# Side-chain swaps in a minibinder against a Segetibacter sigma-70 factor

A loop glycine, offering bare backbone beside a patch of hydrophobic and basic side chains, distinguished the site studied here. The target was the DNA-directed RNA polymerase sigma-70 factor from Segetibacter. All structures and effects on binding described below came from computation, and none from experiment.

Target sequence: MTKDVGMSETLMIRNCISGDRKSQKLLYDKFSVKMRHACLRFTKNDVDLEDILQDSFARLFKNLHKYRGDGCFEGWVRRIFINISIEHVKRRKVYVVELDGLENLLVAKHFDVLETLYAKDLLKASYTISPGCRNVFNLYAVGGFTHQEIGEKLGITQSTSKSQYTRAKVKLRDIIQSR

Starting binder sequence: DDDDEEELEEELRKLIRKFRKIYERMKESAEDDDDEDDLKLLQEAMIISGFMMIFGGSDGFKKYKAKLAKNLKTEEGKEFLELMKEFAKVFEKQ

Folding the sequences together gives this model.
């Protein structure tokens, strides 16, 4: 059993918990392809998939000490990745539902009645914000939800919702002032 | 100054919540072309109001209120227009 990896799964897990970067890379390399395939059913675009994978590996390494050795380790890893994927889809679904009507309206040919408001520039600016901040902006400023309600809808804290809204305001103001 | 902006945002958010409730009520009960026409205008107005929270009032906003007053046909649309007038007044509290 002399493989290039050079250590058992149990030892690799212990070394990852202790912060050994070589072992963390080995664990990443072992699972990255398999977990990418497991997450593909939750998203159609590569940017979202990479966010899911990055969040999932971060969660994996943070929670690795909680693995008790019962059953298959790959199964335990897969559960983390699937749970993170579901959280991302849940946030995207809320975003898509709340925005579909608004986006269609903003690009409609009749929107030109807003001649003195740079509506097309405002819409374009809103798509340069991260999806999370844009979701919070739309729910707060267009939907009138409280930060507590937004937190419940998006699975974030009330404080995170408030900070994301503030970031969205600053970004939008900066984009419009700079043109 | 940040305290003033936060208080203003909360007043505006409460009005935007009322806009959304009128829109949702009308969407549930929509039956004819007047209802559908007003729903389109209300949706547009809600989006514009959200951006006005960041950028303040303008001559374009006055023109837009006039468009709503001319074209809204339903009782829900008229209720929305009265709230839009309240929304505009918050920007006059300077």

The helical binder had 94 residues, and every residue cited with a higher number belongs to the target; all others are the binder's. Helix 1 ran from target Lys169 to the Gly144 loop, while helix 2 covered the hydrophobic surface around Leu122 and Phe137. Each design was made from, and compared with, the incumbent, meaning the best design so far. Swaps were carried forward only where stated.

## 1. Arg13→Lys, Gln43→Leu

Binder Arg13 lay against target Tyr140 and hydrogen-bonded to the Gly144 backbone, while Gln43 had no lasting contact. The design ranked far worse. It could not be placed reliably on the target, so neither swap could be singled out.

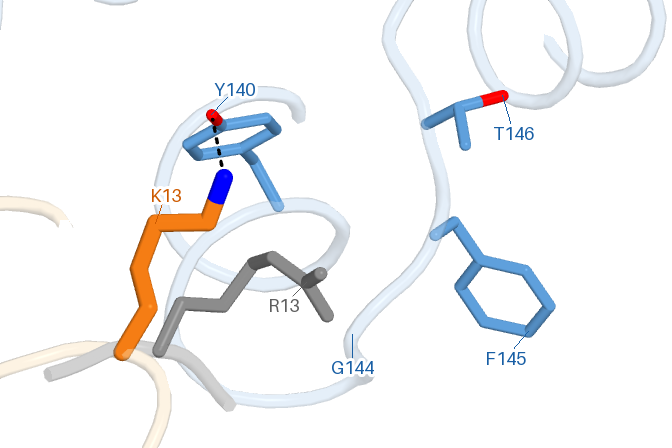
Arg13→Lys near Tyr140 and Gly144, with the old side chain gray, the new one orange and target residues blue. Only one of the repeated predictions is pictured each time, with dashes for its possible hydrogen bonds; the text follows the consensus of the predictions, so the two can differ.

## 2. Glu9→Asp, Arg13→Phe

Glu9 touched Tyr165 and formed a salt bridge with Lys169, and Arg13 held the Gly144 backbone. This was a poorer predicted binder. Asp9 kept only the salt bridge, Phe13 spread along the loop without a hydrogen bond, and Ile16 lost its packing. Aromatic contact probably could not repay these losses.

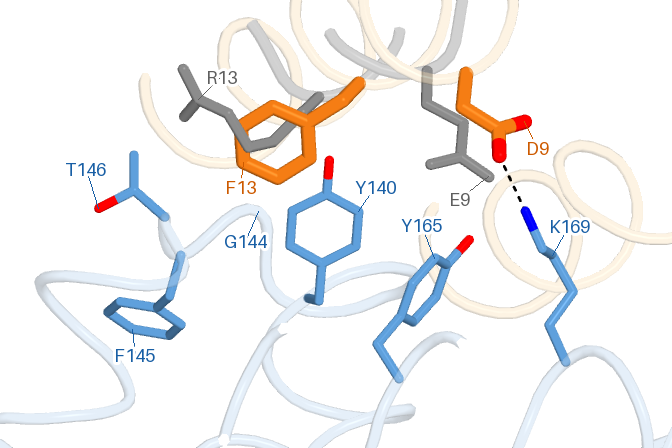
Arg13→Phe and Glu9→Asp with target Tyr140, Gly144, Tyr165 and Lys169.

## 3. Ile48→Val, Met53→Phe

Ile48 rested on Phe111 and Leu114, and Met53 on Tyr140 and Ala141. The pair ranked worse. The binder shifted, with Phe53 keeping the same partners but Val48 only grazing Leu114, which suggested that valine was too short.

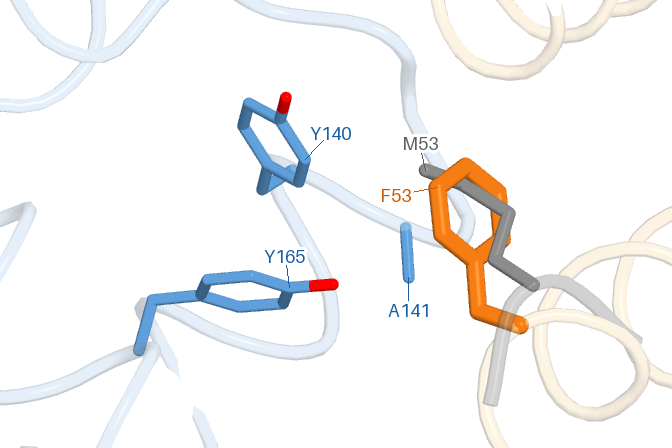
Met53→Phe beside target Tyr140, Ala141 and Tyr165.

## 4. Arg20→Trp, Phe51→Trp, Lys67→Ala

Arg20 bonded to the Gly143 backbone and touched Phe145, Phe51 met Leu122 and Phe137, and Lys67 brushed His110 and Val113. A poorer predicted binder resulted. Trp51 added Ser126 and Leu172, Trp20 bonded to the Val142 backbone instead, and Ala67 made no steady contact. Arg17 lost its salt bridge to Glu149, so the bulky rings may have disturbed the polar contacts of helix 1.

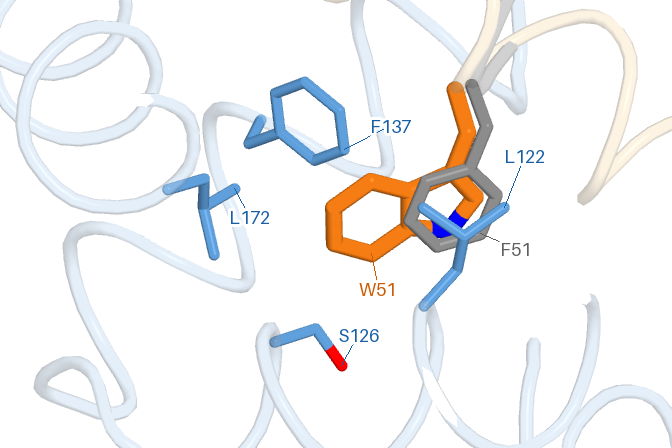
Phe51→Trp among target Leu122, Ser126, Phe137 and Leu172.

## 5. Ile16→Met, Ile54→Val, Phe55→Asp

Ile16 touched Ala141, Val142 and Gly144. Ile54 sat among Phe137, Lys169, Leu172 and Arg173, and Phe55 against Leu122, Leu172, Arg173 and Ile176. The design ranked better and became the incumbent.

In a shifted pose, Met16 touched Val142, Val54 added a hydrogen bond from its backbone to Arg173, and Asp55 bonded to Tyr118. Binder Glu44 also reached the Glu115 backbone. Smaller side chains at 54 and 55 may have let helix 2 settle differently, although no swap was tested alone.

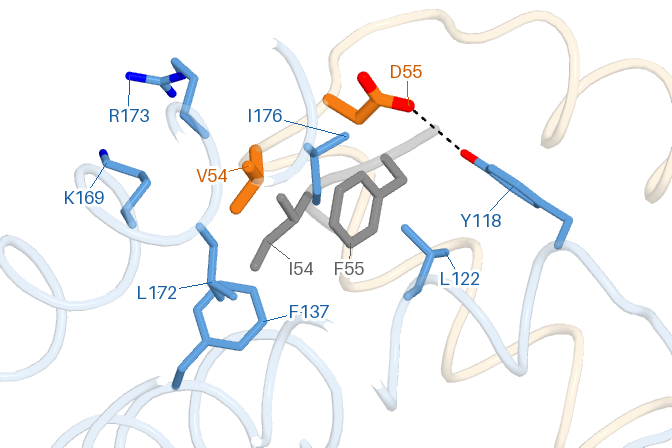
Ile54→Val and Phe55→Asp with target Tyr118, Phe137, Arg173 and Ile176.

## 6. Arg17→Lys, Ile48→Gly, Val54→Ile

Arg17 paired with Glu149, Ile48 now lay on Tyr118 and Ala119, and Val54 sat by Phe137. These swaps gave a poorer predicted binder. Ile54 additionally reached Ile176, but Lys17 lost the salt bridge and Gly48 lost contact altogether. Those losses were the likelier cause, and glycine may also have loosened the helix.

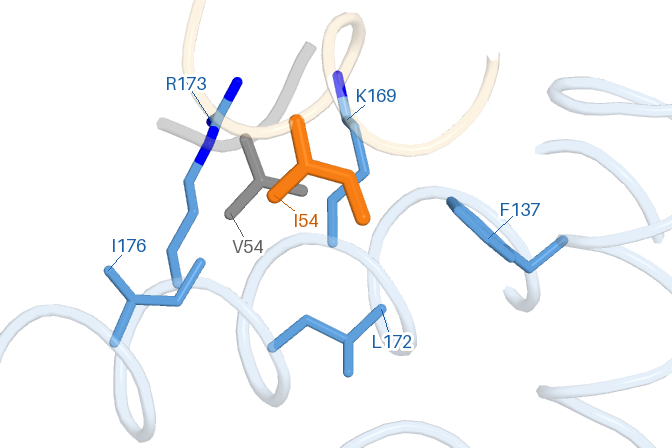
Val54→Ile near target Phe137, Leu172 and Ile176.

## 7. Ile48→Lys, Phe51→Leu

Ile48 covered Tyr118 and Ala119, while Phe51 nestled against Leu122, Phe137 and Ile176. The result ranked far worse. No dependable binding arrangement emerged, perhaps because a charge and a smaller side chain suited this hydrophobic surface badly.

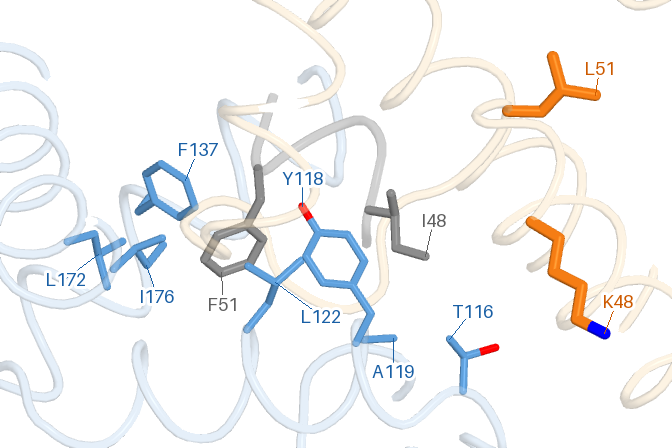
Ile48→Lys and Phe51→Leu, laid onto the incumbent's pose, with target Tyr118, Ala119, Leu122 and Phe137.

## 8. Glu9→Arg, Gln43→Arg, Asp55→Glu

Glu9 bonded to Tyr165 and Lys169, Gln43 touched Leu105, and Asp55 engaged Tyr118 and Ile176. The design was a far poorer predicted binder. Arg43 and Glu55 kept those partners, but Arg9 put a positive charge beside Lys169, which also lost its salt bridge with binder Glu5. Repulsion was the most plausible explanation.

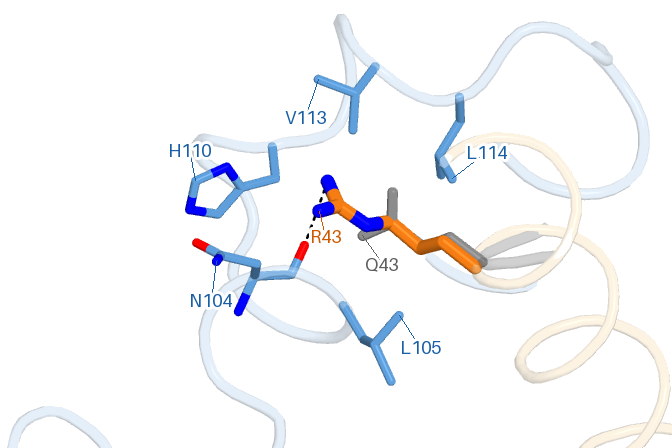
Gln43→Arg near target Asn104, Leu105 and Leu114.

## 9. Arg13→Phe, Arg20→Tyr, Tyr64→Leu

Arg13 and Arg20 hydrogen-bonded to the backbones of Gly144 and Gly143, respectively, and Tyr64 leaned on Thr116. This combination ranked far worse. Both new rings lay on the loop without those bonds, and Leu64 lost touch with the target. The loop apparently needed well-placed hydrogen-bond donors as well as cover.

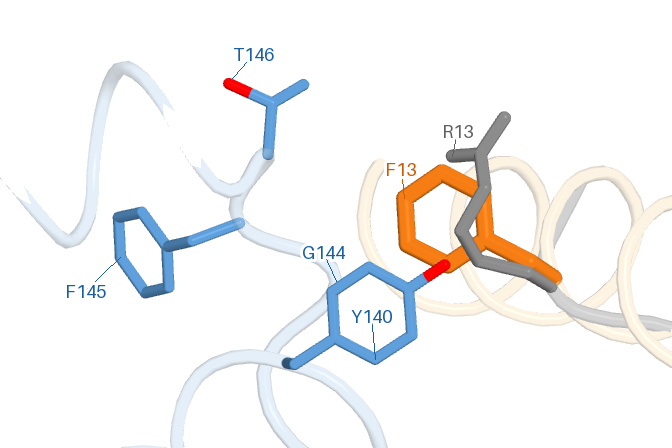
Arg13→Phe by target Tyr140, Gly144 and Phe145, with the old binder laid onto the new pose.

## 10. Met16→Ser, Ala45→Gly, Val54→Ile

Met16 touched Val142, Ala45 had no regular partner, and Val54 lay by Phe137 and Arg173. The design ranked about the same, and the incumbent stayed. Ser16 traded packing for a bond to the Ala141 backbone, while Ile54 gained Ile176 but lost the backbone bond to Arg173. Gains and losses may have cancelled.

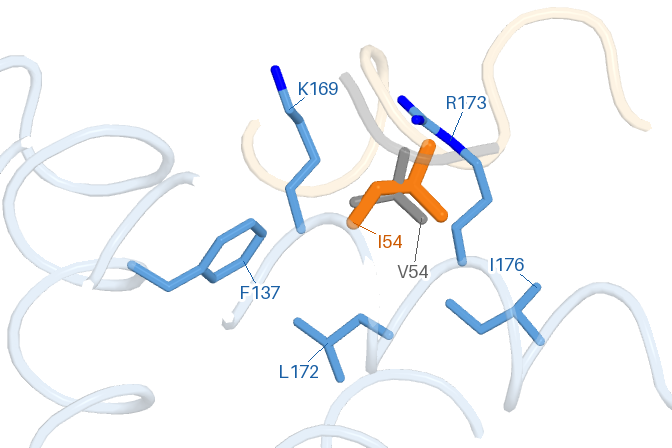
Val54→Ile with target Phe137, Arg173 and Ile176.

## 11. Gln43→Arg, Phe51→Ile

Gln43 rested on Leu105, and Phe51 spanned Leu122, Phe137 and Ile176. The swaps made a poorer predicted binder. The pose moved, leaving Arg43 skimming Glu98 and Ile51 touching only Leu122. Isoleucine probably lacked the ring's reach across the patch.

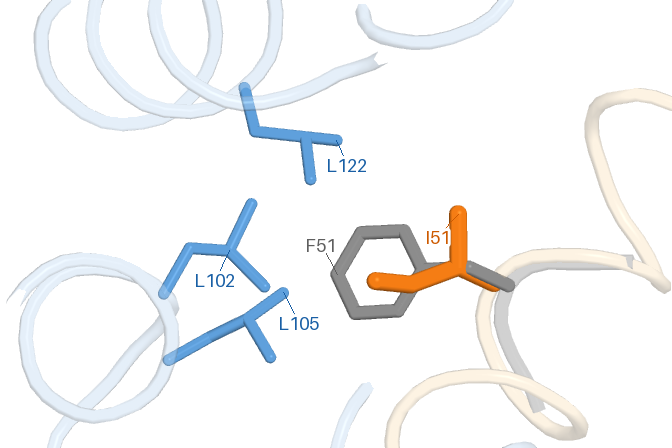
Phe51→Ile near target Leu102, Leu105 and Leu122, with the old binder laid onto the new pose.

## 12. Arg20→Ile, Val54→Trp

Arg20 contacted Leu102, Gly143 and Phe145, while Val54 was surrounded by Phe137, Lys169, Leu172 and Arg173. This design ranked far worse. Its position on the target was uncertain, so crowding by tryptophan and loss of the arginine's backbone bond remained conjectures.

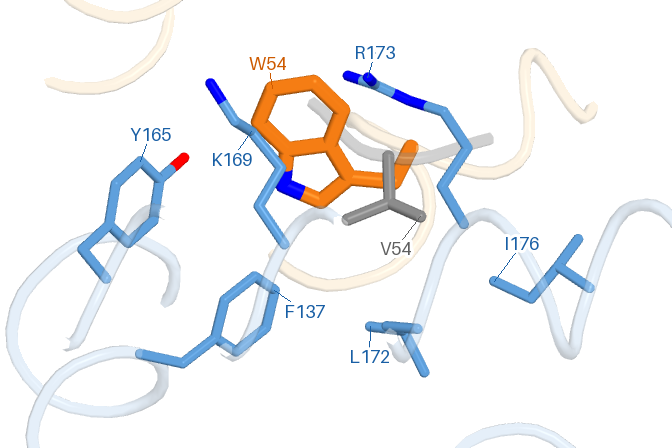
Val54→Trp with target Phe137, Lys169, Leu172 and Arg173.

## 13. Arg13→Phe, Lys67→Arg

Arg13 touched Tyr140 and Thr146 and bonded to Gly144, whereas Lys67 scarcely reached Thr116. The outcome was a poorer predicted binder. Arg67 remained peripheral, and Phe13 gained Phe145 but gave up the hydrogen bond, which was probably the more costly change. The Glu5 salt bridge to Lys169 also disappeared.

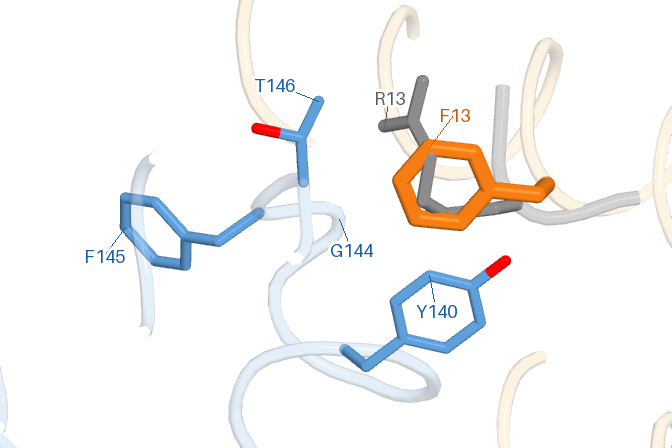
Arg13→Phe against target Tyr140, Gly144, Phe145 and Thr146.

## 14. Glu6→Asp, Arg13→Lys

Glu6 formed a salt bridge with Lys162, and Arg13 lay along the Gly144 loop. Together the swaps ranked far worse. Asp6 lost its partner, and although Lys13 bonded to the Gly144 and Phe145 backbones, its packing was reduced to Tyr140. The Glu5 and Arg17 salt bridges also broke, suggesting that side-chain length and shape mattered even with charge preserved.

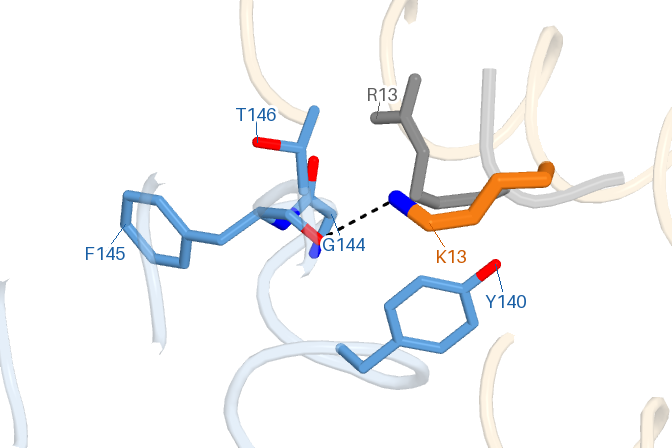
Arg13→Lys beside target Tyr140, Gly144 and Phe145.

## 15. Tyr23→Phe, Gly50→Leu, Met53→Val

Tyr23 grazed Leu105, and Gly50 lay just within reach of Phe137, Ala141 and Val142. Met53 covered Tyr140 and Ala141, with its backbone bonded to Arg173. A far poorer predicted binder emerged. No trustworthy pose was found, but leucine at such a close approach might have held helix 2 off the target.

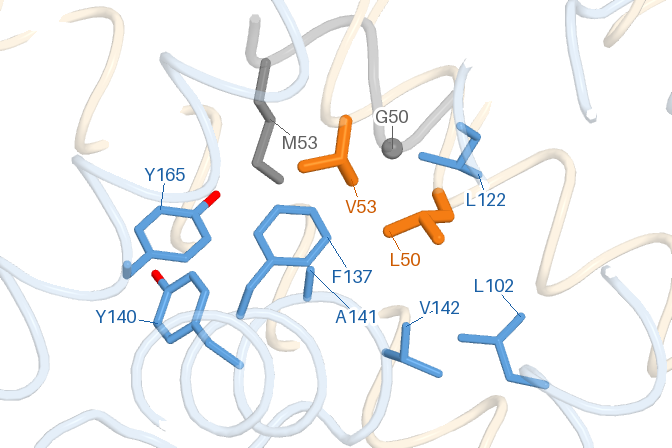
Met53→Val and Gly50→Leu with target Phe137, Tyr140, Ala141 and Val142.

## 16. Phe19→Met, Phe91→Leu

Neither Phe19 in helix 1 nor Phe91 in helix 4 touched the target consistently. The design was a better predicted binder and became the incumbent.

The new residues also stayed off the interface. Elsewhere, Glu44 gained Ala119 and Ile48 gained Leu122, but Glu5 lost its salt bridge and Glu24 approached the like-charged Glu103. These mixed changes did not clearly explain the gain, which may have come from repacking within the binder.

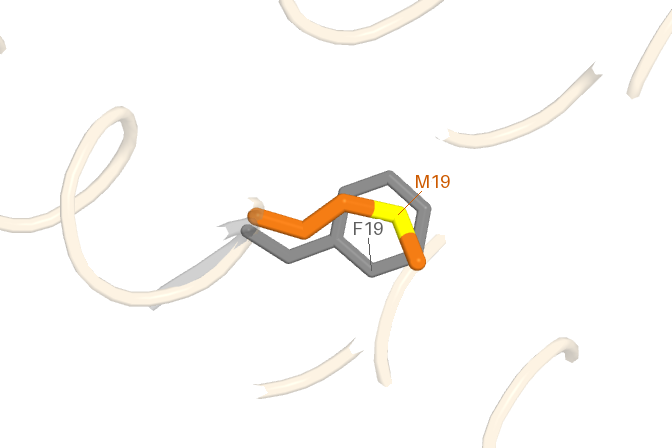
Phe19→Met, with no target residue close enough to be drawn.

## 17. Glu9→Gln, Gly50→Ile

Glu9 touched Tyr140 and bonded to Tyr165 and Lys169, while Gly50 lightly met Phe137, Ala141 and Val142. The design ranked far worse. Gln9 kept the Tyr165 bond but not the salt bridge. Ile50 pressed against Leu122, Phe137 and Val142 in a shifted pose, where Met16 lost Val142 and Arg20 lost its Gly143 bond. The added bulk may have acted as a wedge, compounding the lost charge.

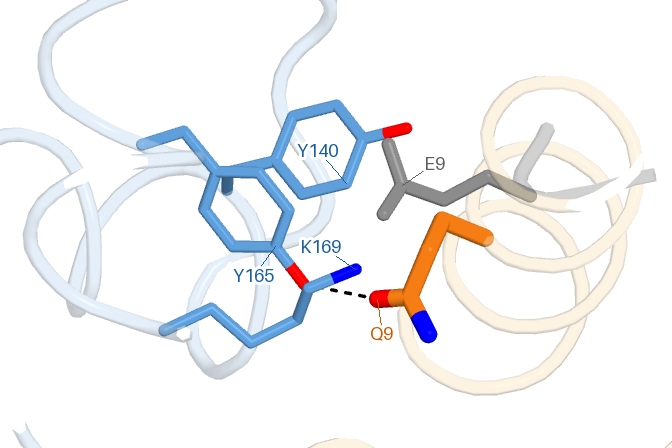
Glu9→Gln near target Tyr140, Tyr165 and Lys169.

## The resulting binder and the target's preferences

Design 16 was the best overall and ranked far better than the start. It carried Ile16→Met, Phe19→Met, Ile54→Val, Phe55→Asp and Phe91→Leu.

Final binder sequence: DDDDEEELEEELRKLMRKMRKIYERMKESAEDDDDEDDLKLLQEAMIISGFMMVDGGSDGFKKYKAKLAKNLKTEEGKEFLELMKEFAKVLEKQ

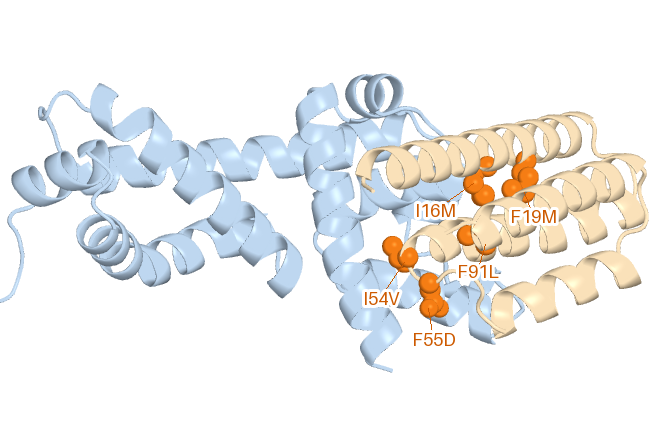
The final complex, with the target pale blue, the binder pale orange and side chains that differ from the start as orange spheres.

Because swaps always came in groups, preferences at single positions were inferences. On helix 1, the predictions favored glutamate at 9, facing target Tyr165 and Lys169, and arginines at 13, 17 and 20, which bonded to the backbone of Gly143 or Gly144, with Arg17 also pairing with Glu149.

On helix 2, they favored isoleucine at 48, phenylalanine at 51 and methionine at 53 against the hydrophobic surface, with glycine at 50 allowing a close approach. Valine at 54 and aspartate in the adjoining loop at 55 were favored together with Met16, in a pose that let Glu44 bond to target backbone. Methionine at 19 and leucine at 91 were jointly favored away from the interface.

The predictions disfavored designs that removed or reversed the charge at 9, replaced the loop-binding arginines with lysine or hydrophobic residues, shrank 48 or 51, or placed a charge at 48, bulk at 50 or tryptophan at 51 or 54.